# Mutating a nanobody against yeast Taf14

The target was transcription initiation factor TFIID subunit 14 (Taf14) from Saccharomyces cerevisiae, and the sequence used may cover just one domain of it.

Target sequence: SVKGSVDLEKLAFGLTKLNEDDLVGVVQMVTDNKTPEMNVTNNVEEGEFIIDLYSLPEGLLKSLWDYVKKNT

Starting nanobody: QVQLVESGGGLVQAGDSLRLSCAASGLTISTYGLGWFRQAPGREREFVASISWDGRTSYGTDSVKGRFAISRDNAKNTMYLQMNSLKPEDTAVYYCAAILRGYNTGIVVYWGQGTQVTVSS

Structure prediction before any mutation:
């Protein structure tokens, strides 16, 4: 489960460990870099933000991994 | 190696029911959230339903809520989507997904390959 230089399984696990304040940063980062190919669901009515890591460009994945390492 | 394999799709008439299954191997589903997504030609992949490890459910739209029911059978390592009162607009490839959950966040870590559902009028 690697895309580019990023282990997606480790990234996913790290993302789930972030506290609420740090998760806001993830949402902002993904939203700011949204492209049509990205599969991201913001289900505000149910309070869910669902990210398909495989659909994210490699640069964004690297940025998310760096963010996870910094904040976990 | 993790695999999620969907089954139960097919061609049906409007008003019919279908039950989709998602069988997992290489993964024990009991600690994951699970979800169904769908993608119609020319459209982006759309969230349909999810179920947490402890059975809490969530649905993407009001149209789906009340017609579709997601469930899990941890003993069989399988998830289901019961689809009732099917409409032509439900026509899509349906994908199952394994989801790691954090606070207000779900991360899809594995996808199935999809099963086609076609609803004719």
């Amino acid at each position: 489960s690697v895309k580019g230089s990023v282990d997606l399984e480790k990234l996913a696990f790290g993302l789930t460990k972030l506290n609420e304040d740090d998760l806001v940063g993830v949402v902002q980062m993904v939203t700011d870099n949204k492209t049509p190919e990205m599969n991201v669901t913001n289900n505000v009515e149910e309070g869910e933000f669902i990210i398909d890591l495989y659909s994210l460009p490699e640069g964004l994945l690297k940025s998310l991994w760096d963010y996870v390492k910094k904040n976990t | 190696q993790v695999q999620l394999v969907e089954s139960g799709g097919g061609l049906v008439q409007a008003g019919d029911s279908l039950r989709l299954s998602c069988a997992a191997s290489g993964l024990t589903i009991s600690t994951y959230g699970l979800g169904w997504f769908r993608q119609a030609p020319g459209r982006e992949r759309e969230f349909v339903a999810s179920i947490s490890w402890d059975g809490r459910t969530s649905y993407g739209t009001d149209s789906v809520k009340g017609r579709f029911a997601i469930s899990r059978d941890n003993a069989k390592n399988t998830m289901y989507l019961q689809m009732n009162s099917l409409k032509p607009e439900d026509t899509a490839v349906y994908y199952c997904a394994a989801i790691l959950r954090g606070y207000n966040t779900g991360i899809v870590v594995y996808w199935g390959q999809g099963t086609q559902v076609t609803v004719s009028s």

The site combined an exposed strand, running from target Gly47 to Asp52, with a neighbouring helical surface that included Ala12, Leu15, Thr16 and Leu23. The nanobody's CDR3 loop lay along the strand, making backbone hydrogen bonds to target Phe49 and Ile51. From its framework, Phe47 touched target Thr41 and Ile50, and Trp111 hydrogen-bonded to target Asp52.

All structures and binding effects here are model predictions, and experiments might show something different. Residues are numbered sequentially along each chain, not by an antibody scheme. Every mutation was made in the nanobody, starting from the best version so far, called the working design.

Trial 1. Ile107Val shortened a CDR3 side chain that sat against target Ala12, Leu15, Ile51 and Leu53. Predicted affinity stayed about the same, and the starting design was kept. The variant could not be placed reliably on the target, so its contacts offered no explanation.

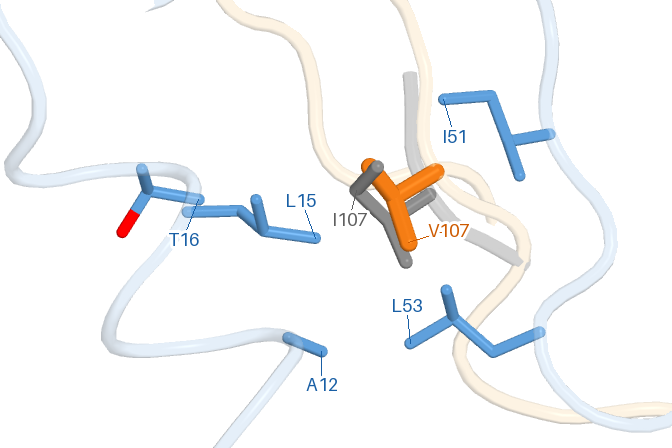
Ile107Val, with the old side chain in gray, the new one in orange, and target Ala12, Leu15, Thr16, Ile51 and Leu53 in blue. Each close-up shows one of several predicted models, with close polar atoms joined by dashes; only those that persist from model to model count as bonds in the text.

Trial 2. Ile107Gly removed the same side chain from that hydrophobic patch altogether. It came out roughly level in the prediction and was not adopted. Its position on the target was again uncertain, so the tie said little about what isoleucine contributed.

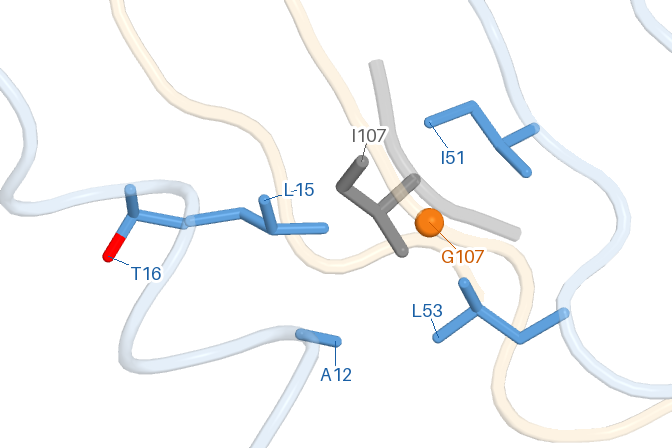
Ile107Gly beside target Ala12, Leu15, Thr16, Ile51 and Leu53.

Trial 3. Thr105Tyr put an aromatic ring in place of a small CDR3 residue that touched target Leu23. Predicted affinity rose, and this became the working design. The tyrosine lay against target Thr16, Leu23 and Phe49 and hydrogen-bonded to the backbone of Leu15 and Thr16, while binder Arg56 gained a salt bridge to target Glu48. Reaching across both helix and strand may have helped seat the loop.

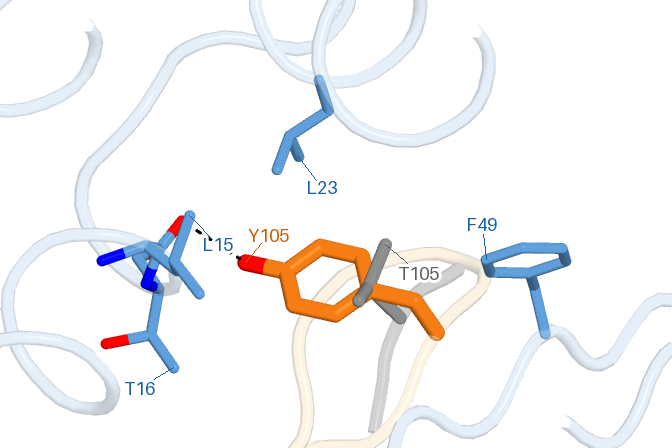
Thr105Tyr among target Leu15, Thr16, Leu23 and Phe49.

Trial 4. Gly102Ala added a methyl group at a CDR3 position with no consistent target contact. The modelled interaction got stronger, and the mutation was kept. Alanine touched target Thr16, binder Tyr103 reached target Asn19 and Leu23, and binder Tyr105 reached target Val27. The Arg56 salt bridge was lost, as was binder Ile107's contact with target Ile51. Added packing and a less flexible backbone could both have contributed.

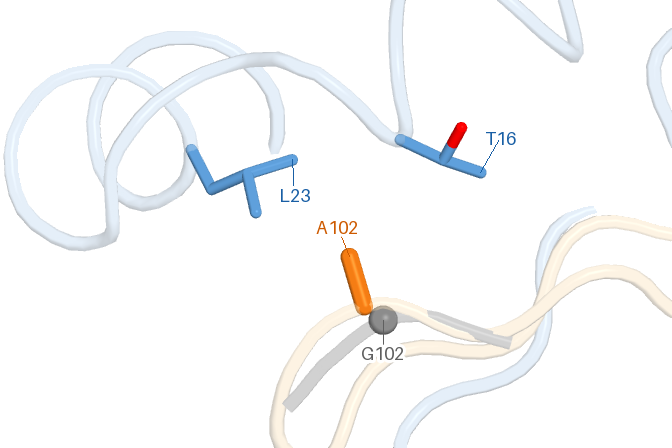
Gly102Ala near target Thr16 and Leu23.

Trial 5. Tyr105Thr + Gly106Arg removed the ring, by then resting on target Leu23, Val27 and Phe49, and replaced a glycine whose backbone paired with target Phe49 and Ile51. The pair came out far behind in the prediction and was dropped. No dependable binding geometry emerged, and the effects of losing the ring and adding a long, charged side chain could not be separated.

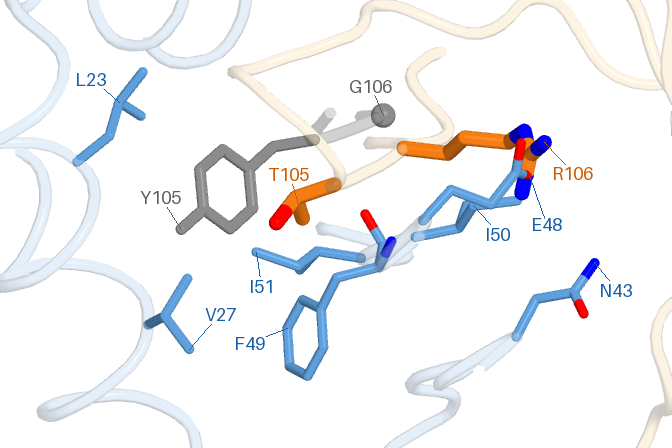
Tyr105Thr + Gly106Arg laid onto the earlier design's pose, with target Leu23, Val27, Asn43 and Glu48 through Ile51.

Trial 6. Gly106Leu changed that strand-pairing glycine alone. It was predicted to strengthen binding and joined the working design. Leucine preserved the backbone bonds and added contacts with target Glu48 and Ile50, while binder Phe37 also gained a contact with Ile50. Side chains alternate sides along a strand, so these two target residues presented one surface, which leucine probably covered as glycine could not.

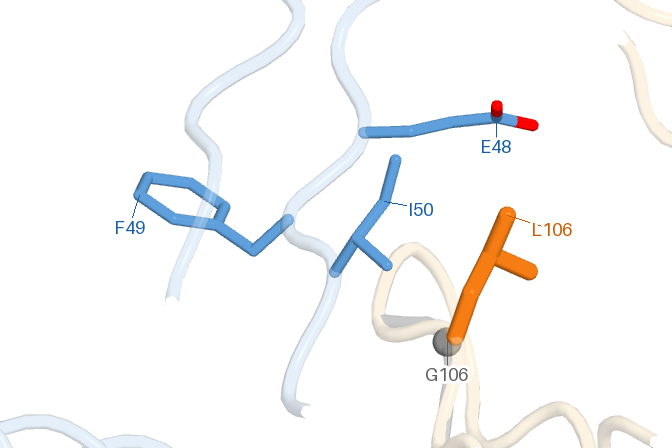
Gly106Leu alongside target Glu48, Phe49 and Ile50.

Trial 7. Thr28Asp + Thr31Asn + Tyr105Val changed two CDR1 residues without lasting target contacts, plus the tyrosine on target Leu23, Val27 and Phe49. The variant was superior by the score, and all three mutations were carried forward. Valine touched target Ile51 instead, and the CDR1 pair still made no regular contact. A large ring was evidently not required at 105. Valine's preference for strands may have helped, although its effect was not isolated.

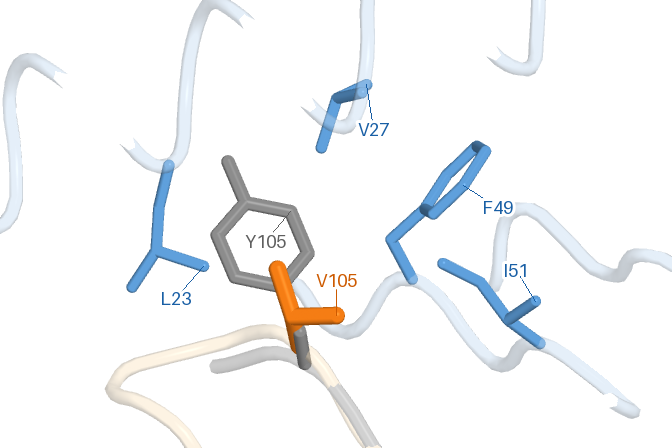
Tyr105Val with target Leu23, Val27, Phe49 and Ile51.

Trial 8. Leu106Tyr + Ile107Leu altered the leucine covering target Glu48 and Ile50 and the isoleucine against target Ala12, Leu15 and Leu53. Predicted affinity fell sharply, so neither was kept. Both new residues retained the old contacts, and tyrosine even hydrogen-bonded to target Glu48. However, binder Arg101 lost its salt bridge to that glutamate, and binder Ser58 lost contact with target Glu46. The ring may have disturbed this network, or leucine's different branching may have fitted poorly.

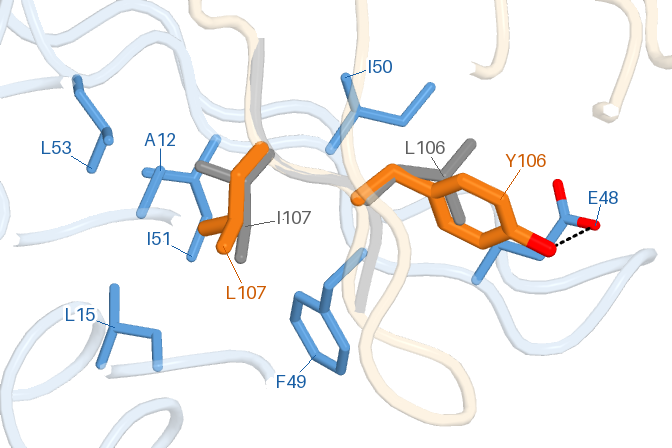
Leu106Tyr + Ile107Leu with target Ala12, Leu15, Glu48 through Ile51, and Leu53.

Trial 9. Asp54Ser removed a negative charge from a CDR2 position that did not regularly touch the target. The modelled interaction was essentially unchanged, and the working design kept its aspartate. Serine also stayed clear of the target. Binder Arg56 regained its salt bridge to target Glu48, with no evident benefit.

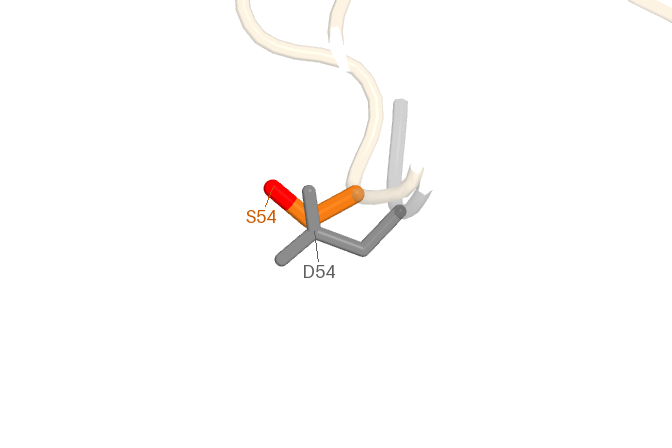
Asp54Ser, with no target residue close enough to be drawn.

Trial 10. Trp53Thr + Tyr59Lys replaced two CDR2 aromatics: the tryptophan had no stable target contact, and the tyrosine only grazed target Asn43 and Glu46. The variant came out ahead in the prediction and became the working design. Thr53 remained out of contact, while Lys59 made a backbone hydrogen bond with target Asn43. A positive charge may suit the region around target Glu45 and Glu46, but either mutation could have supplied the gain.

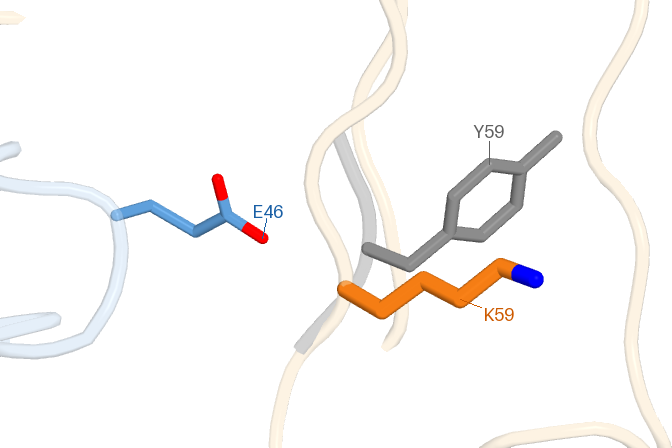
Tyr59Lys near target Glu46.

Trial 11. Tyr103Trp + Ile107Asn enlarged the ring lying on target Asn19, Glu20 and Leu23 and put a polar amide where isoleucine met target Ala12, Leu15 and Leu53. The modelled interaction got much weaker, and the pair was discarded. Tryptophan lost the Asn19 contact, asparagine only brushed the hydrophobic patch, and binder Lys65 lost a salt bridge to target Glu45. An amide facing nonpolar groups was a plausible cost, though tryptophan may have shared the blame.

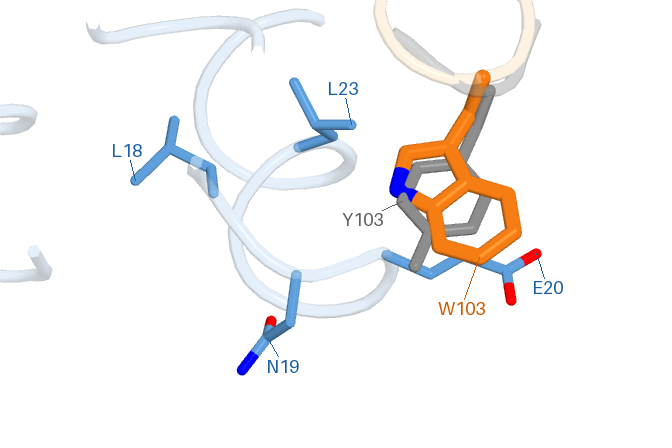
Tyr103Trp beside target Leu18, Asn19, Glu20 and Leu23.

Trial 12. Asn104Gly + Leu106Asp changed an asparagine bonded to the backbone of target Gly47 and Phe49, along with the leucine over target Glu48 and Ile50. The result was far inferior by the score and was not retained. Strand pairing survived, but the bond to Gly47 vanished, and aspartate sat close to the negative Glu48. Charge repulsion and a looser loop probably acted together.

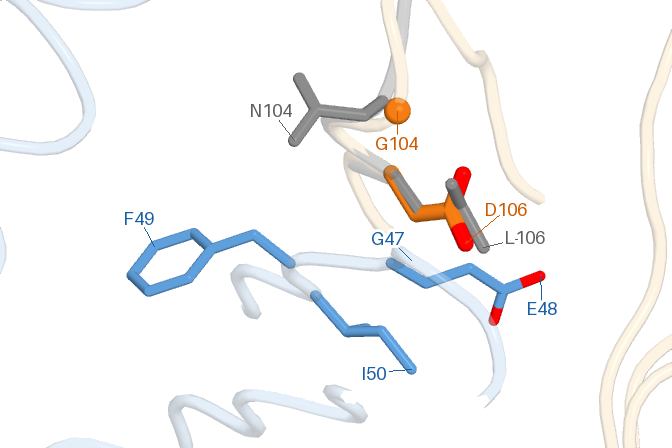
Asn104Gly + Leu106Asp along target Gly47, Glu48, Phe49 and Ile50.

Trial 13. Leu106Pro replaced the same leucine, whose backbone bonded to target Phe49 and Ile51. It was predicted to weaken binding, so leucine stayed. Proline still touched target Glu48 and Ile50 but lost the bond to Phe49. The likely cause was that proline has no backbone NH to donate, which leaves a gap in the strand pairing.

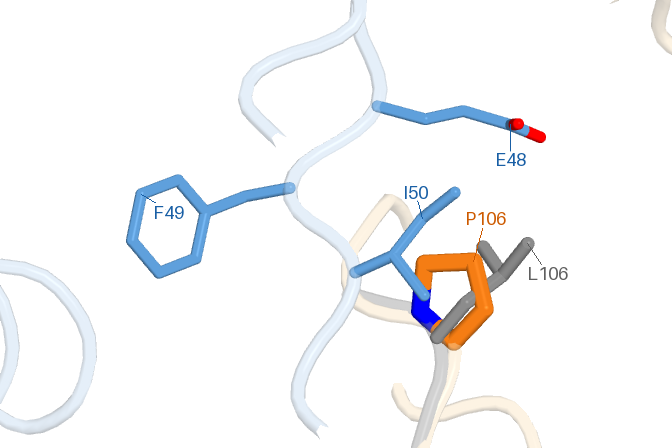
Leu106Pro opposite target Glu48, Phe49 and Ile50.

Trial 14. Ser58Trp + Ile107Tyr introduced two large rings. The CDR2 serine had touched target Glu46 and hydrogen-bonded to Glu48, while the isoleucine had rested on target Ala12, Leu15 and Leu53. Predicted affinity fell steeply, leaving the working design unchanged. Tryptophan merely skimmed Glu48, tyrosine traded Ala12 for target Ile51, and binder Lys59 lost its bond to target Asn43. New contacts from binder Tyr32 to target Glu9 and Phe13 suggested that the added bulk had rearranged the interface.

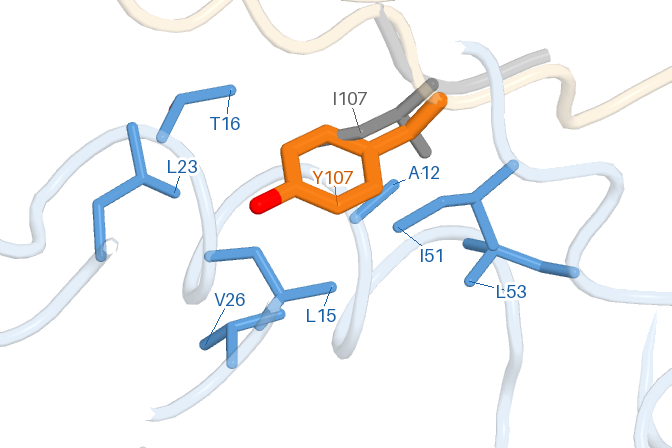
Ile107Tyr among target Ala12, Leu15, Thr16, Leu23, Val26, Ile51 and Leu53.

Trial 15. Asn104Met + Ile107Lys removed the amide bonded to target Gly47 and placed a charge where isoleucine met target Ala12, Leu15 and Leu53. This variant came out far behind in the prediction and was set aside. Its placement was too uncertain to read contacts from, although burying lysine in a hydrophobic patch would be expected to be costly.

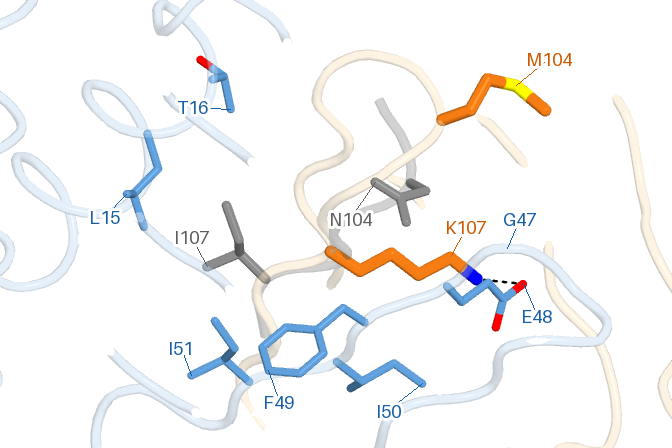
Asn104Met + Ile107Lys with target Leu15, Thr16 and Gly47 through Ile51.

Trial 16. Leu106Asp + Val108Ile changed the leucine on target Glu48 and Ile50 and enlarged a valine whose backbone paired with target Ile51. The modelled interaction got weaker, and neither mutation was adopted. Isoleucine added contacts with target Ile50 and Asp52, but aspartate again lay near Glu48, and binder Asn104 lost its bond to target Gly47. As in trial 12, repulsion was a reasonable suspect, though aspartate was never tested alone.

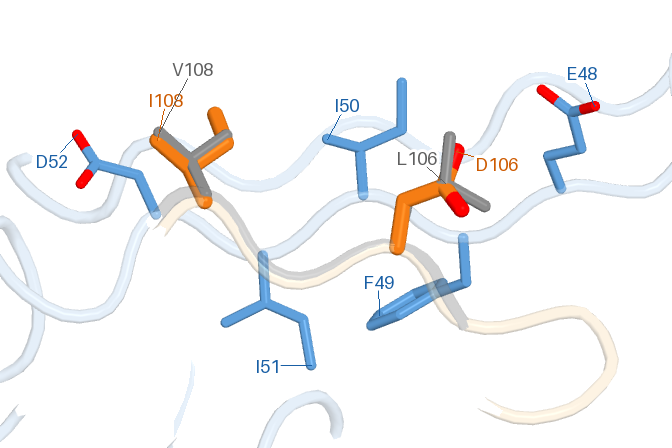
Leu106Asp + Val108Ile along target Glu48 through Asp52.

Trial 17. Ser58Lys + Val105Thr + Leu106Val changed the serine at target Glu46 and Glu48, the valine on target Ile51 and the leucine over target Glu48 and Ile50. Together they were predicted to weaken binding greatly and were dropped. The nanobody shifted: Val106 lacked leucine's backbone bonds, Thr105 paired with target Ile51 instead, and Lys58 found no lasting partner. The strand appeared to have slipped out of register, which could explain the loss without singling out one mutation.

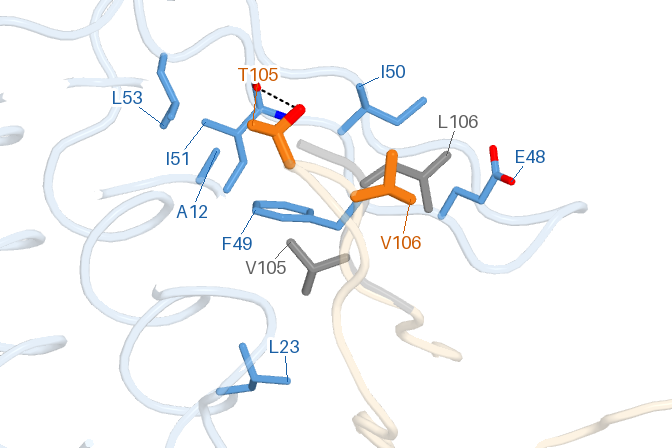
Val105Thr + Leu106Val with target Ala12, Leu23, Glu48 through Ile51, and Leu53.

The best design overall came from trial 10. Relative to the start, it carried Thr28Asp + Thr31Asn + Trp53Thr + Tyr59Lys + Gly102Ala + Thr105Val + Gly106Leu. It came out far ahead of the starting nanobody in the prediction, with a confidently modelled interface.

Final nanobody: QVQLVESGGGLVQAGDSLRLSCAASGLDISNYGLGWFRQAPGREREFVASISTDGRTSKGTDSVKGRFAISRDNAKNTMYLQMNSLKPEDTAVYYCAAILRAYNVLIVVYWGQGTQVTVSS

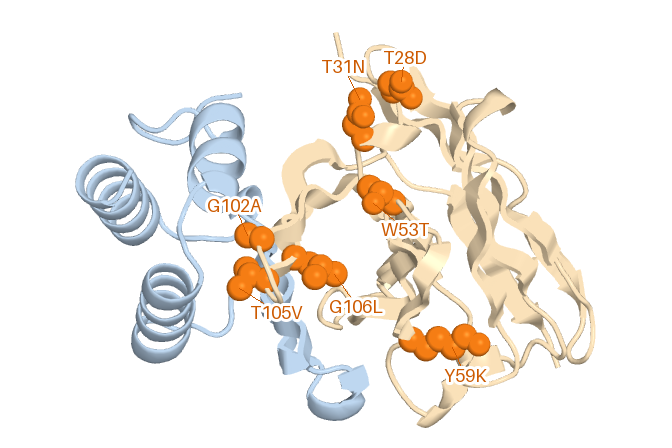
The final complex, with the target in pale blue, the nanobody in pale orange, and side chains that differ from the start as orange spheres.

Against this target, the predictions favored a CDR3 that pairs with the exposed strand, with the backbone of binder residues 104, 106 and 108 bonded to target Phe49 and Ile51. Leucine at 106, covering target Glu48 and Ile50, and alanine at 102, against the helical surface, each had support from a single mutation. Position 105 accommodated either tyrosine or valine. The best design also kept the Asn104 amide for target Gly47 and laid Leu100, Tyr103 and Ile107 against the helices. The case for isoleucine at 107 was less direct, since smaller residues tied early on and the other replacements all came with a second mutation.

Around that core, the favored design placed framework Phe37 and Phe47 on target Ile50, and Trp111 on target Asp52 and Tyr54. It met the target's acidic Glu45, Glu46 and Glu48 with a small polar Ser58 and positive Lys65 and Arg101. The predictions argued against proline at binder position 106 and, more tentatively, against an acidic residue there, a bulky side chain at 58, loss of the amide at 104, and polar, charged or aromatic residues at 107.